# A helical minibinder against a Streptomonospora protein

The starting design is a 77-residue helical minibinder that lays its fifth helix across a mostly helical surface of a putative nucleic acid-binding protein from Streptomonospora. All structures and binding effects described here are computed, and none has been measured.

Target sequence: MKKNSGRVYIDSDVYLNVILGAKDSNPERFDQSFIVIDRGERGEYDIVASSLIYAEVACAGRLRSREVGEAHRVSAQSKIREWFTHSGIQIVSVDRFVVDKAIGFSRSYGLKSNDAIHLASAVLARCSHLFSWNKRDFPMGQEIEGVLMSEPHAIGQQEFDIGM

Starting binder: MMSDEEILEYLRRQIKKGKTPKQLLEATDRLVEAYFSGSSLAISLISLLISSFSRFALLVAYFYFLFRKIEKEKEKQ

This is the structural model for those sequences.
Amino acid sequence: MKKNSGRVYIDSDVYLNVILGAKDSNPERFDQSFIVIDRGERGEYDIVASSLIYAEVACAGRLRSREVGEAHRVSAQSKIREWFTHSGIQIVSVDRFVVDKAIGFSRSYGLKSNDAIHLASAVLARCSHLFSWNKRDFPMGQEIEGVLMSEPHAIGQQEFDIGM
Amino acid sequence: MMSDEEILEYLRRQIKKGKTPKQLLEATDRLVEAYFSGSSLAISLISLLISSFSRFALLVAYFYFLFRKIEKEKEKQ
């Protein structure tokens, strides 16, 4: 069995913990968030994201703050776009099939629309994992249609454990 | 007070120990000033991040330095 070709869906709050929450974020969450994104970008697995993830990261409240200023906001949003474009992340469009699936998940699990879209996207893209720090919104520890929802962590191989 | 060369050698040792970009970038406020000035230290730091991690590390560094710069400007007011 091949050891490395999995697909991992990473929720926007994992990106935000590394990009925008550094001042107030829990140090372990920052480190673990960085590690799982870095490992995916280096090819240990494929990172999957809804097109909604880009918007959630690029339009986050900290970037909308007046203290950032328009020039810095435009530059920061451009940096985010450029990274998503060249990172090798697989984008799932928010189309009717994703939305219909998300509505079903919202009904079945009480998910808010954005979280339901993330889970639907992960399921339709055949991800094995959905990583998020948002314990209030995702049923952590559950596997729904092949997608295990959990906090970011090392996947699989002992010799590739990021906790080294 | 560390020289540029001493800073870079310290950062290399921290990477060998498994430290993350956040821990590297927090080593000295001189990195904040160097990054925006485009100094030789900034170029060396960018090279180090690319060779040690992925392109994501560059995005992380950009936002870290941006928010540190904004924070420092607020402290002067």

Binder residues F56, L59, V60 and F63 cover a hydrophobic patch that includes target V18, I19, L20, F34 and W83. The loop before helix 5 hydrogen-bonds to target D38 and E41, while binder residues 20 to 22 lie near target F30, D31 and F34. Each step mutates the baseline, the best design so far.

## The rim of the hydrophobic patch

The first step, P21→D, replaces a helix 2 proline that rests against target F34. Predicted affinity falls sharply, and the variant cannot be placed reliably on the target. A carboxylate probably makes a poor neighbour for that aromatic ring, especially with target D31 nearby.

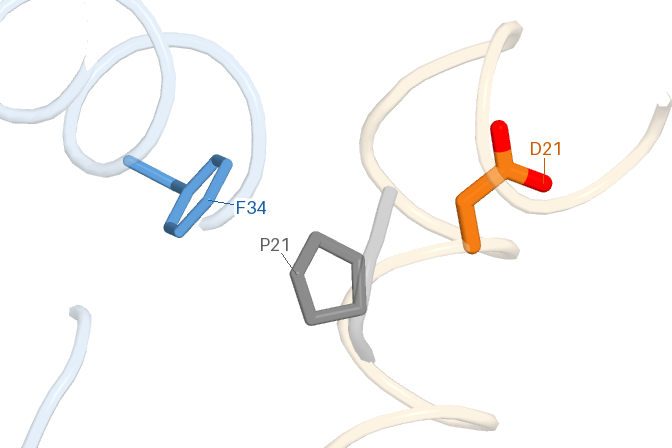
P21→D near target F34, with the variant overlaid on the earlier pose, the old side chain gray, the new one orange and the target blue. Each close-up shows one of several predicted models, with close polar atoms joined by dashes; the description keeps to bonds found in a majority of the models.

Y62, on helix 5, hydrogen-bonds to target S75 and lies against A76 and K79. With Y62→R, the design is predicted to bind far worse. Its binding mode is uncertain, but losing the ring and putting a positive charge beside target K79 are both plausible costs.

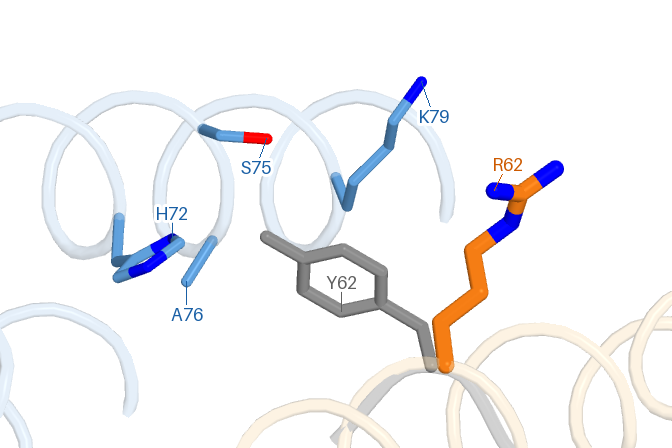
Y62→R beside target H72, S75, A76 and K79.

S54→E alters the loop serine that hydrogen-bonds to target D38 and E41. The modelled interaction gets much weaker, with no dependable geometry to inspect. Glutamate cannot donate a hydrogen bond as the hydroxyl does, and both target acids would likely repel it.

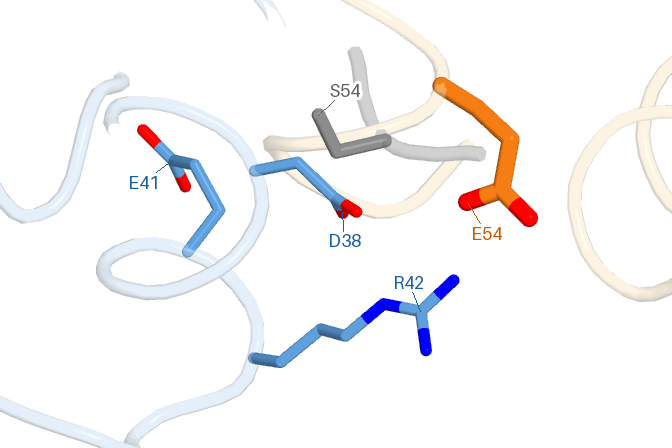
S54→E with target D38, E41 and R42.

## Helix 5 and its neighbours

Next come F56→H and A57→S. F56 nestles among target V18, I19, F34, I37 and W83, with a backbone hydrogen bond to E41, and A57 touches F34. The pair ranks far lower and yields no trustworthy complex. Both mutations bring polar groups to a greasy surface, and their effects cannot be separated.

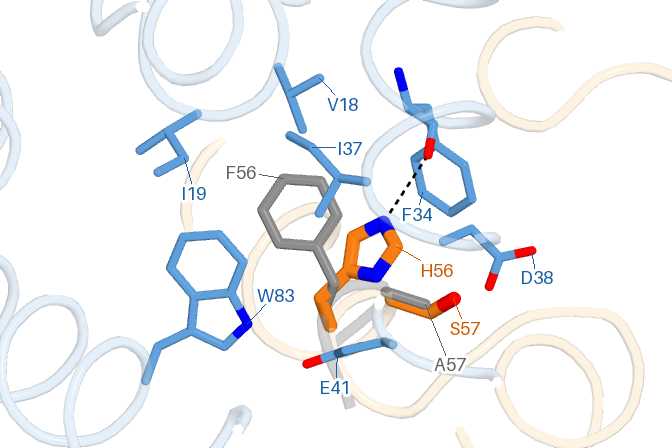
F56→H and A57→S among target V18, I19, F34, I37 and W83.

P21→I and Y62→F revisit the proline on target F34 and the tyrosine bonded to target S75. Predicted affinity rises, and this design becomes the baseline. I21 reaches target F30 as well as F34, while F62 gives up the hydrogen bond but keeps its ring against A76 and K79. Added nonpolar contact is a reasonable explanation, though this step cannot divide the credit.

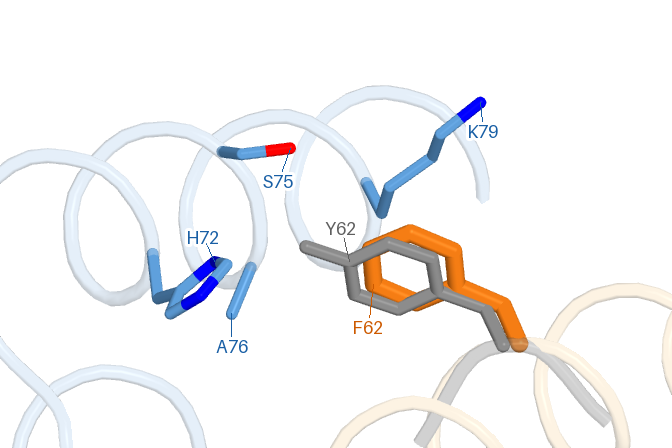
Y62→F beside target H72, S75, A76 and K79.

K69→L changes a helix 5 lysine that only grazes target H72. The variant is expected to be a weaker binder. Leucine makes just as little contact, and farther away binder T20 loses its hydrogen bond to target D31. Nothing local explains the result.

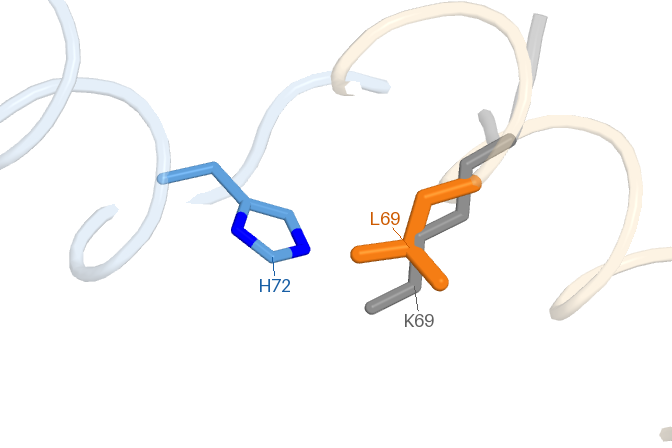
K69→L near target H72.

I21→P restores the proline where isoleucine covers target F30 and F34, and R55→P replaces an arginine that brushes target E41 and W83. The design ranks much lower. P21 trades F30 for D31, and P55 sits against E41. Reduced aromatic contact may be responsible, or a proline may disturb the start of helix 5.

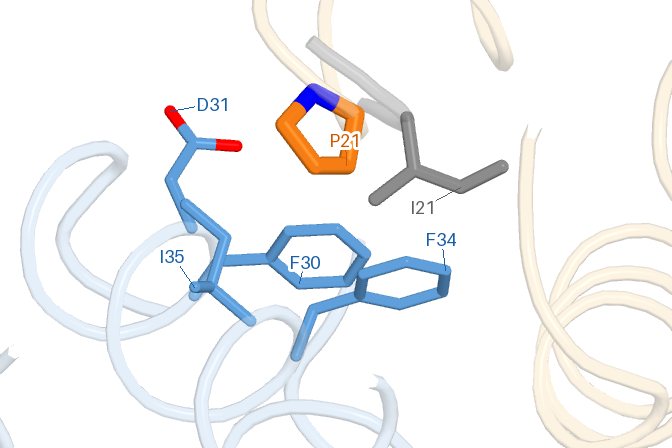
I21→P with target F30, D31, F34 and I35.

## The pocket around target I37 and W83

F56→N and A57→G shrink the ring in this pocket and the alanine beside target F34. Predicted affinity drops steeply. N56 hydrogen-bonds to target E41 and W83 but loses V18, I19 and I37, and G57 hardly reaches F34. The polar bonds apparently cannot repay the lost burial, and glycine may also loosen the helix.

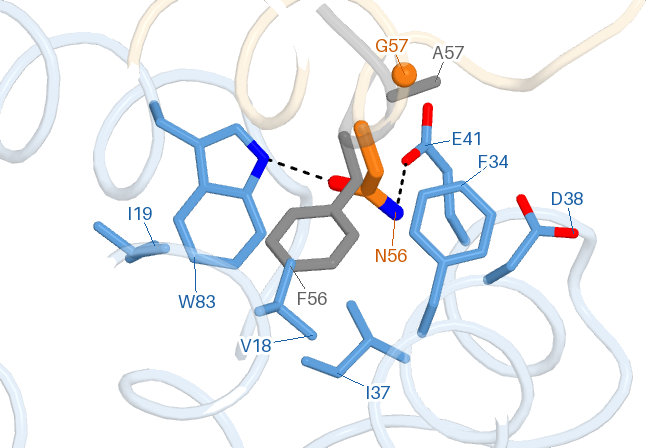
F56→N and A57→G among target V18, I19, F34, I37, E41 and W83.

The following step pairs F56→R, in the same pocket, with L66→G, which removes a leucine lying against target H72. The variant is predicted to bind much worse, and its position on the target is unresolved. A charge in the pocket and a glycine in mid-helix could each account for this.

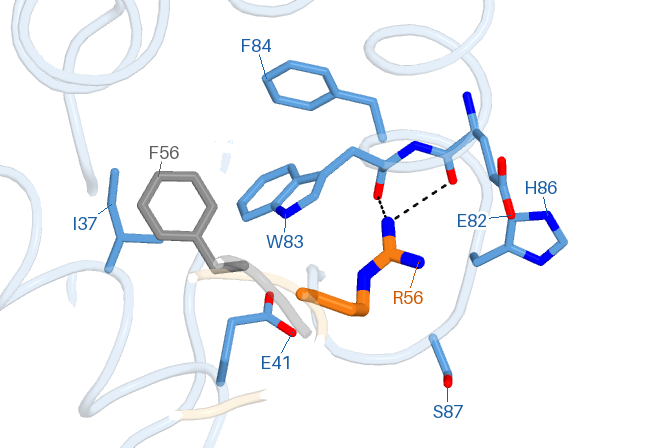
F56→R with target I37, E41, W83 and neighbouring residues.

## Along the length of the interface

S54→L replaces the serine bonded to target D38 and E41, and I70→L changes a helix 5 contact with target V68 and H72. The modelled interaction weakens greatly. L54 leans on target E41 and R42 without the serine's hydrogen bonds, and L70 retains only V68. Losing the hydroxyl would fit the S54→E result, although position 70 may contribute.

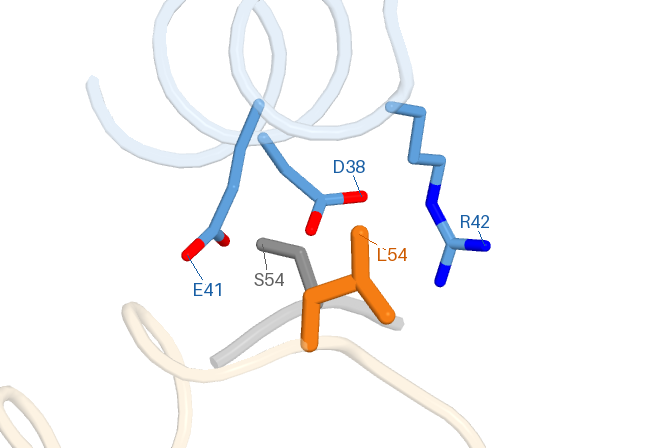
S54→L with target D38, E41 and R42.

Binder K22 lies along target P27 and F30, while loop residue F53 touches target F34 and makes a backbone hydrogen bond to R42. K22→E with F53→G ranks far below the baseline. No reliable arrangement emerges, so an added acid near target D31 and a missing ring are only possible causes.

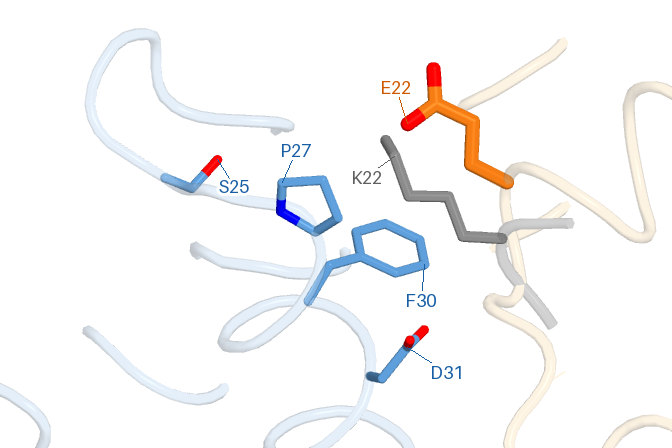
K22→E near target S25, P27, F30 and D31.

K22→M changes that lysine again, this time with L59→Q, at a leucine touching target I19, K79 and W83. Predicted affinity falls. M22 keeps P27 and F30, adds target A22 and gains a backbone hydrogen bond to D31. However, binder Q59 and F56 both lose I19, which suggests that poorer coverage of the patch outweighs those gains.

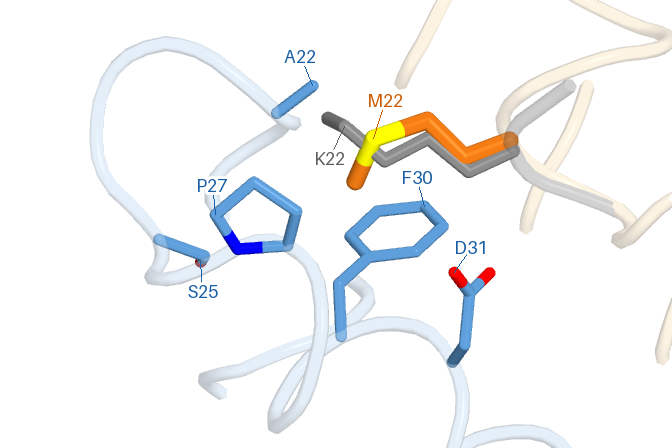
K22→M with target A22, S25, P27, F30 and D31.

F56→V and L59→A trim two side chains that share target I19 and W83. The result is expected to be a weaker binder. V56 still touches target F34, I37 and W83 and adds D38, but misses V18 and I19, while A59 retains only W83. Nonpolar character alone seems insufficient when both side chains are this short.

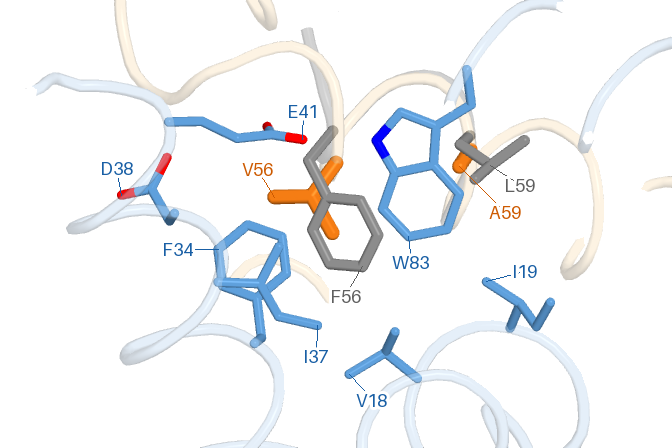
F56→V and L59→A among target V18, I19, F34, I37 and W83.

## The surroundings of target F34 and R42

S52→N changes a helix 4 serine that makes only glancing contact with target R42. The design is predicted to bind better and becomes the baseline, with I21 and F62 retained. N52 is just as peripheral, so contacts do not explain the gain. Asparagine might favor the local backbone shape leading into the loop.

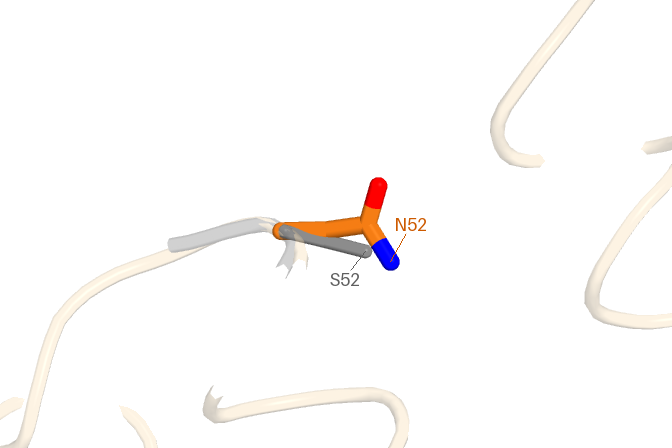
S52→N, with no target residue close enough to draw.

I21→P is now combined with S44→E. In this baseline I21 touches target F34, and S44, on helix 4, has no lasting target contact. The variant ranks lower. P21 still meets F34 and E44 finds no steady partner, leaving the cause unclear.

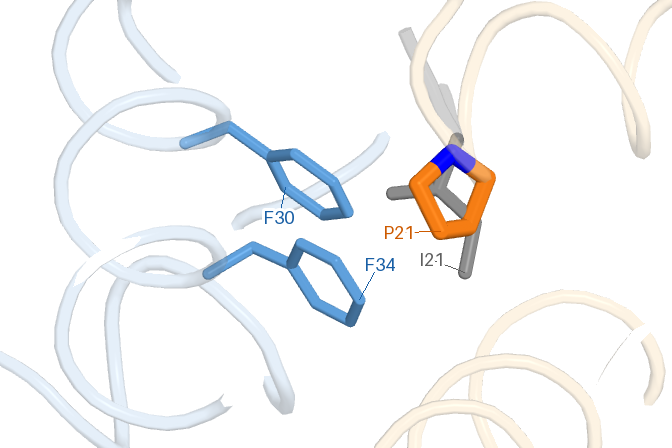
I21→P beside target F30 and F34.

F53→G, made alone, removes the loop's ring from target F34. The modelled interaction gets weaker. G53 merely skims target D38 and R42, so the likely costs are lost aromatic contact and a more flexible loop.

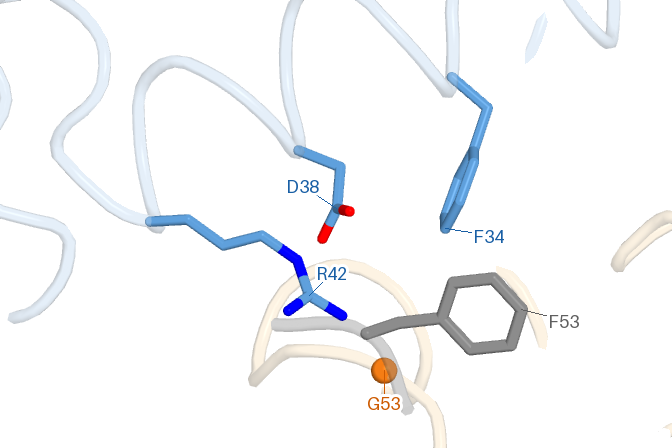
F53→G with target F34, D38 and R42.

I21→P, also alone, isolates the role of the isoleucine against target F34. Predicted affinity falls a long way. Proline still touches F34, so the identity of the partner does not explain the drop. Isoleucine may fit the ring more closely or support helix 2 better, and this result suggests that it contributed to the earlier gain with Y62→F.

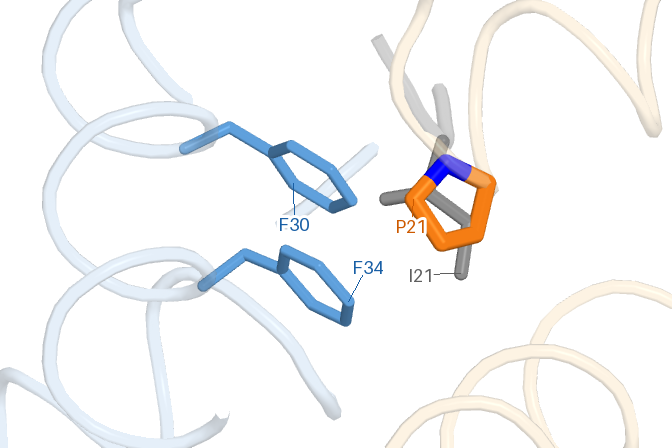
I21→P with target F30 and F34.

## The contacts with target F30 and I19

K22→E replaces a lysine that now touches target F30 and hydrogen-bonds to the backbone of target A22, while L59→F enlarges the leucine on target I19, K79 and W83. The design is expected to be a far weaker binder. E22 touches target K23 and F30 but loses the hydrogen bond, and F59 adds target I80. Elsewhere, binder T20 leaves target D31 and binder F53 leaves target F34. Either the charge reversal or the bulkier ring could be shifting the binder.

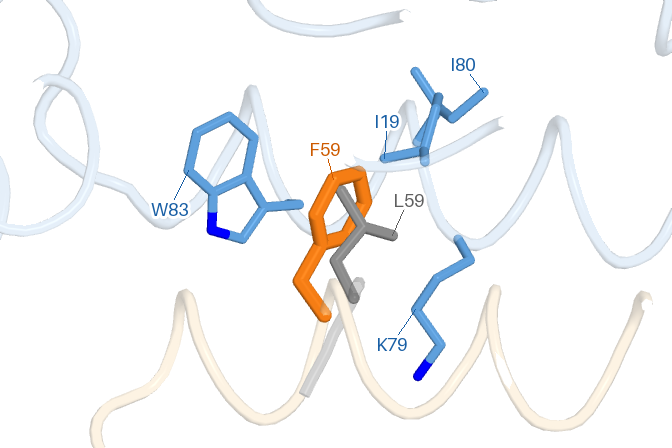
L59→F among target I19, K79, I80 and W83.

## What the target asks of a binder

The best design carries P21→I, S52→N and Y62→F. It ranks far above the starting design, and its interface is modelled with confidence.

Final binder: MMSDEEILEYLRRQIKKGKTIKQLLEATDRLVEAYFSGSSLAISLISLLISNFSRFALLVAFFYFLFRKIEKEKEKQ

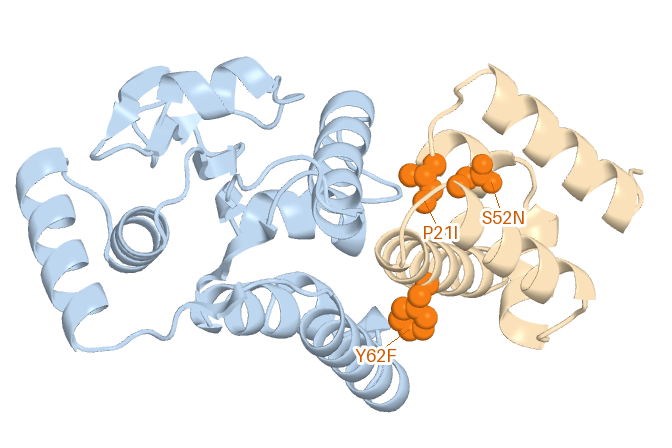
The final complex, with the target pale blue, the binder pale orange and side chains that differ from the start as orange spheres.

The predictions favor a well-filled hydrophobic face on helix 5. Binder F56 and L59 cover the region around target V18, I19, I37 and W83, and every replacement tried ranks lower, though always alongside a second mutation. Binder V60, F63 and F67 extend this face but are untested. Target F34 is best served by nonpolar neighbours, notably isoleucine at binder position 21 and phenylalanine at 53.

At the rim, the predictions favor a small hydrogen-bond donor, serine, at binder position 54, facing target D38 and E41. An aromatic ring suits position 62, where the hydroxyl appears dispensable. The top design also keeps lysines at 22 and 69, and prefers asparagine to serine at 52, although the contacts give no clear reason for the choices at 52 and 69.

The computed results argue against acids at binder positions 21 and 54, and less directly at 22, as well as against proline at 21, glycine at 53 and arginine at 62. They also discourage small or polar side chains in the hydrophobic centre, even where these make new hydrogen bonds.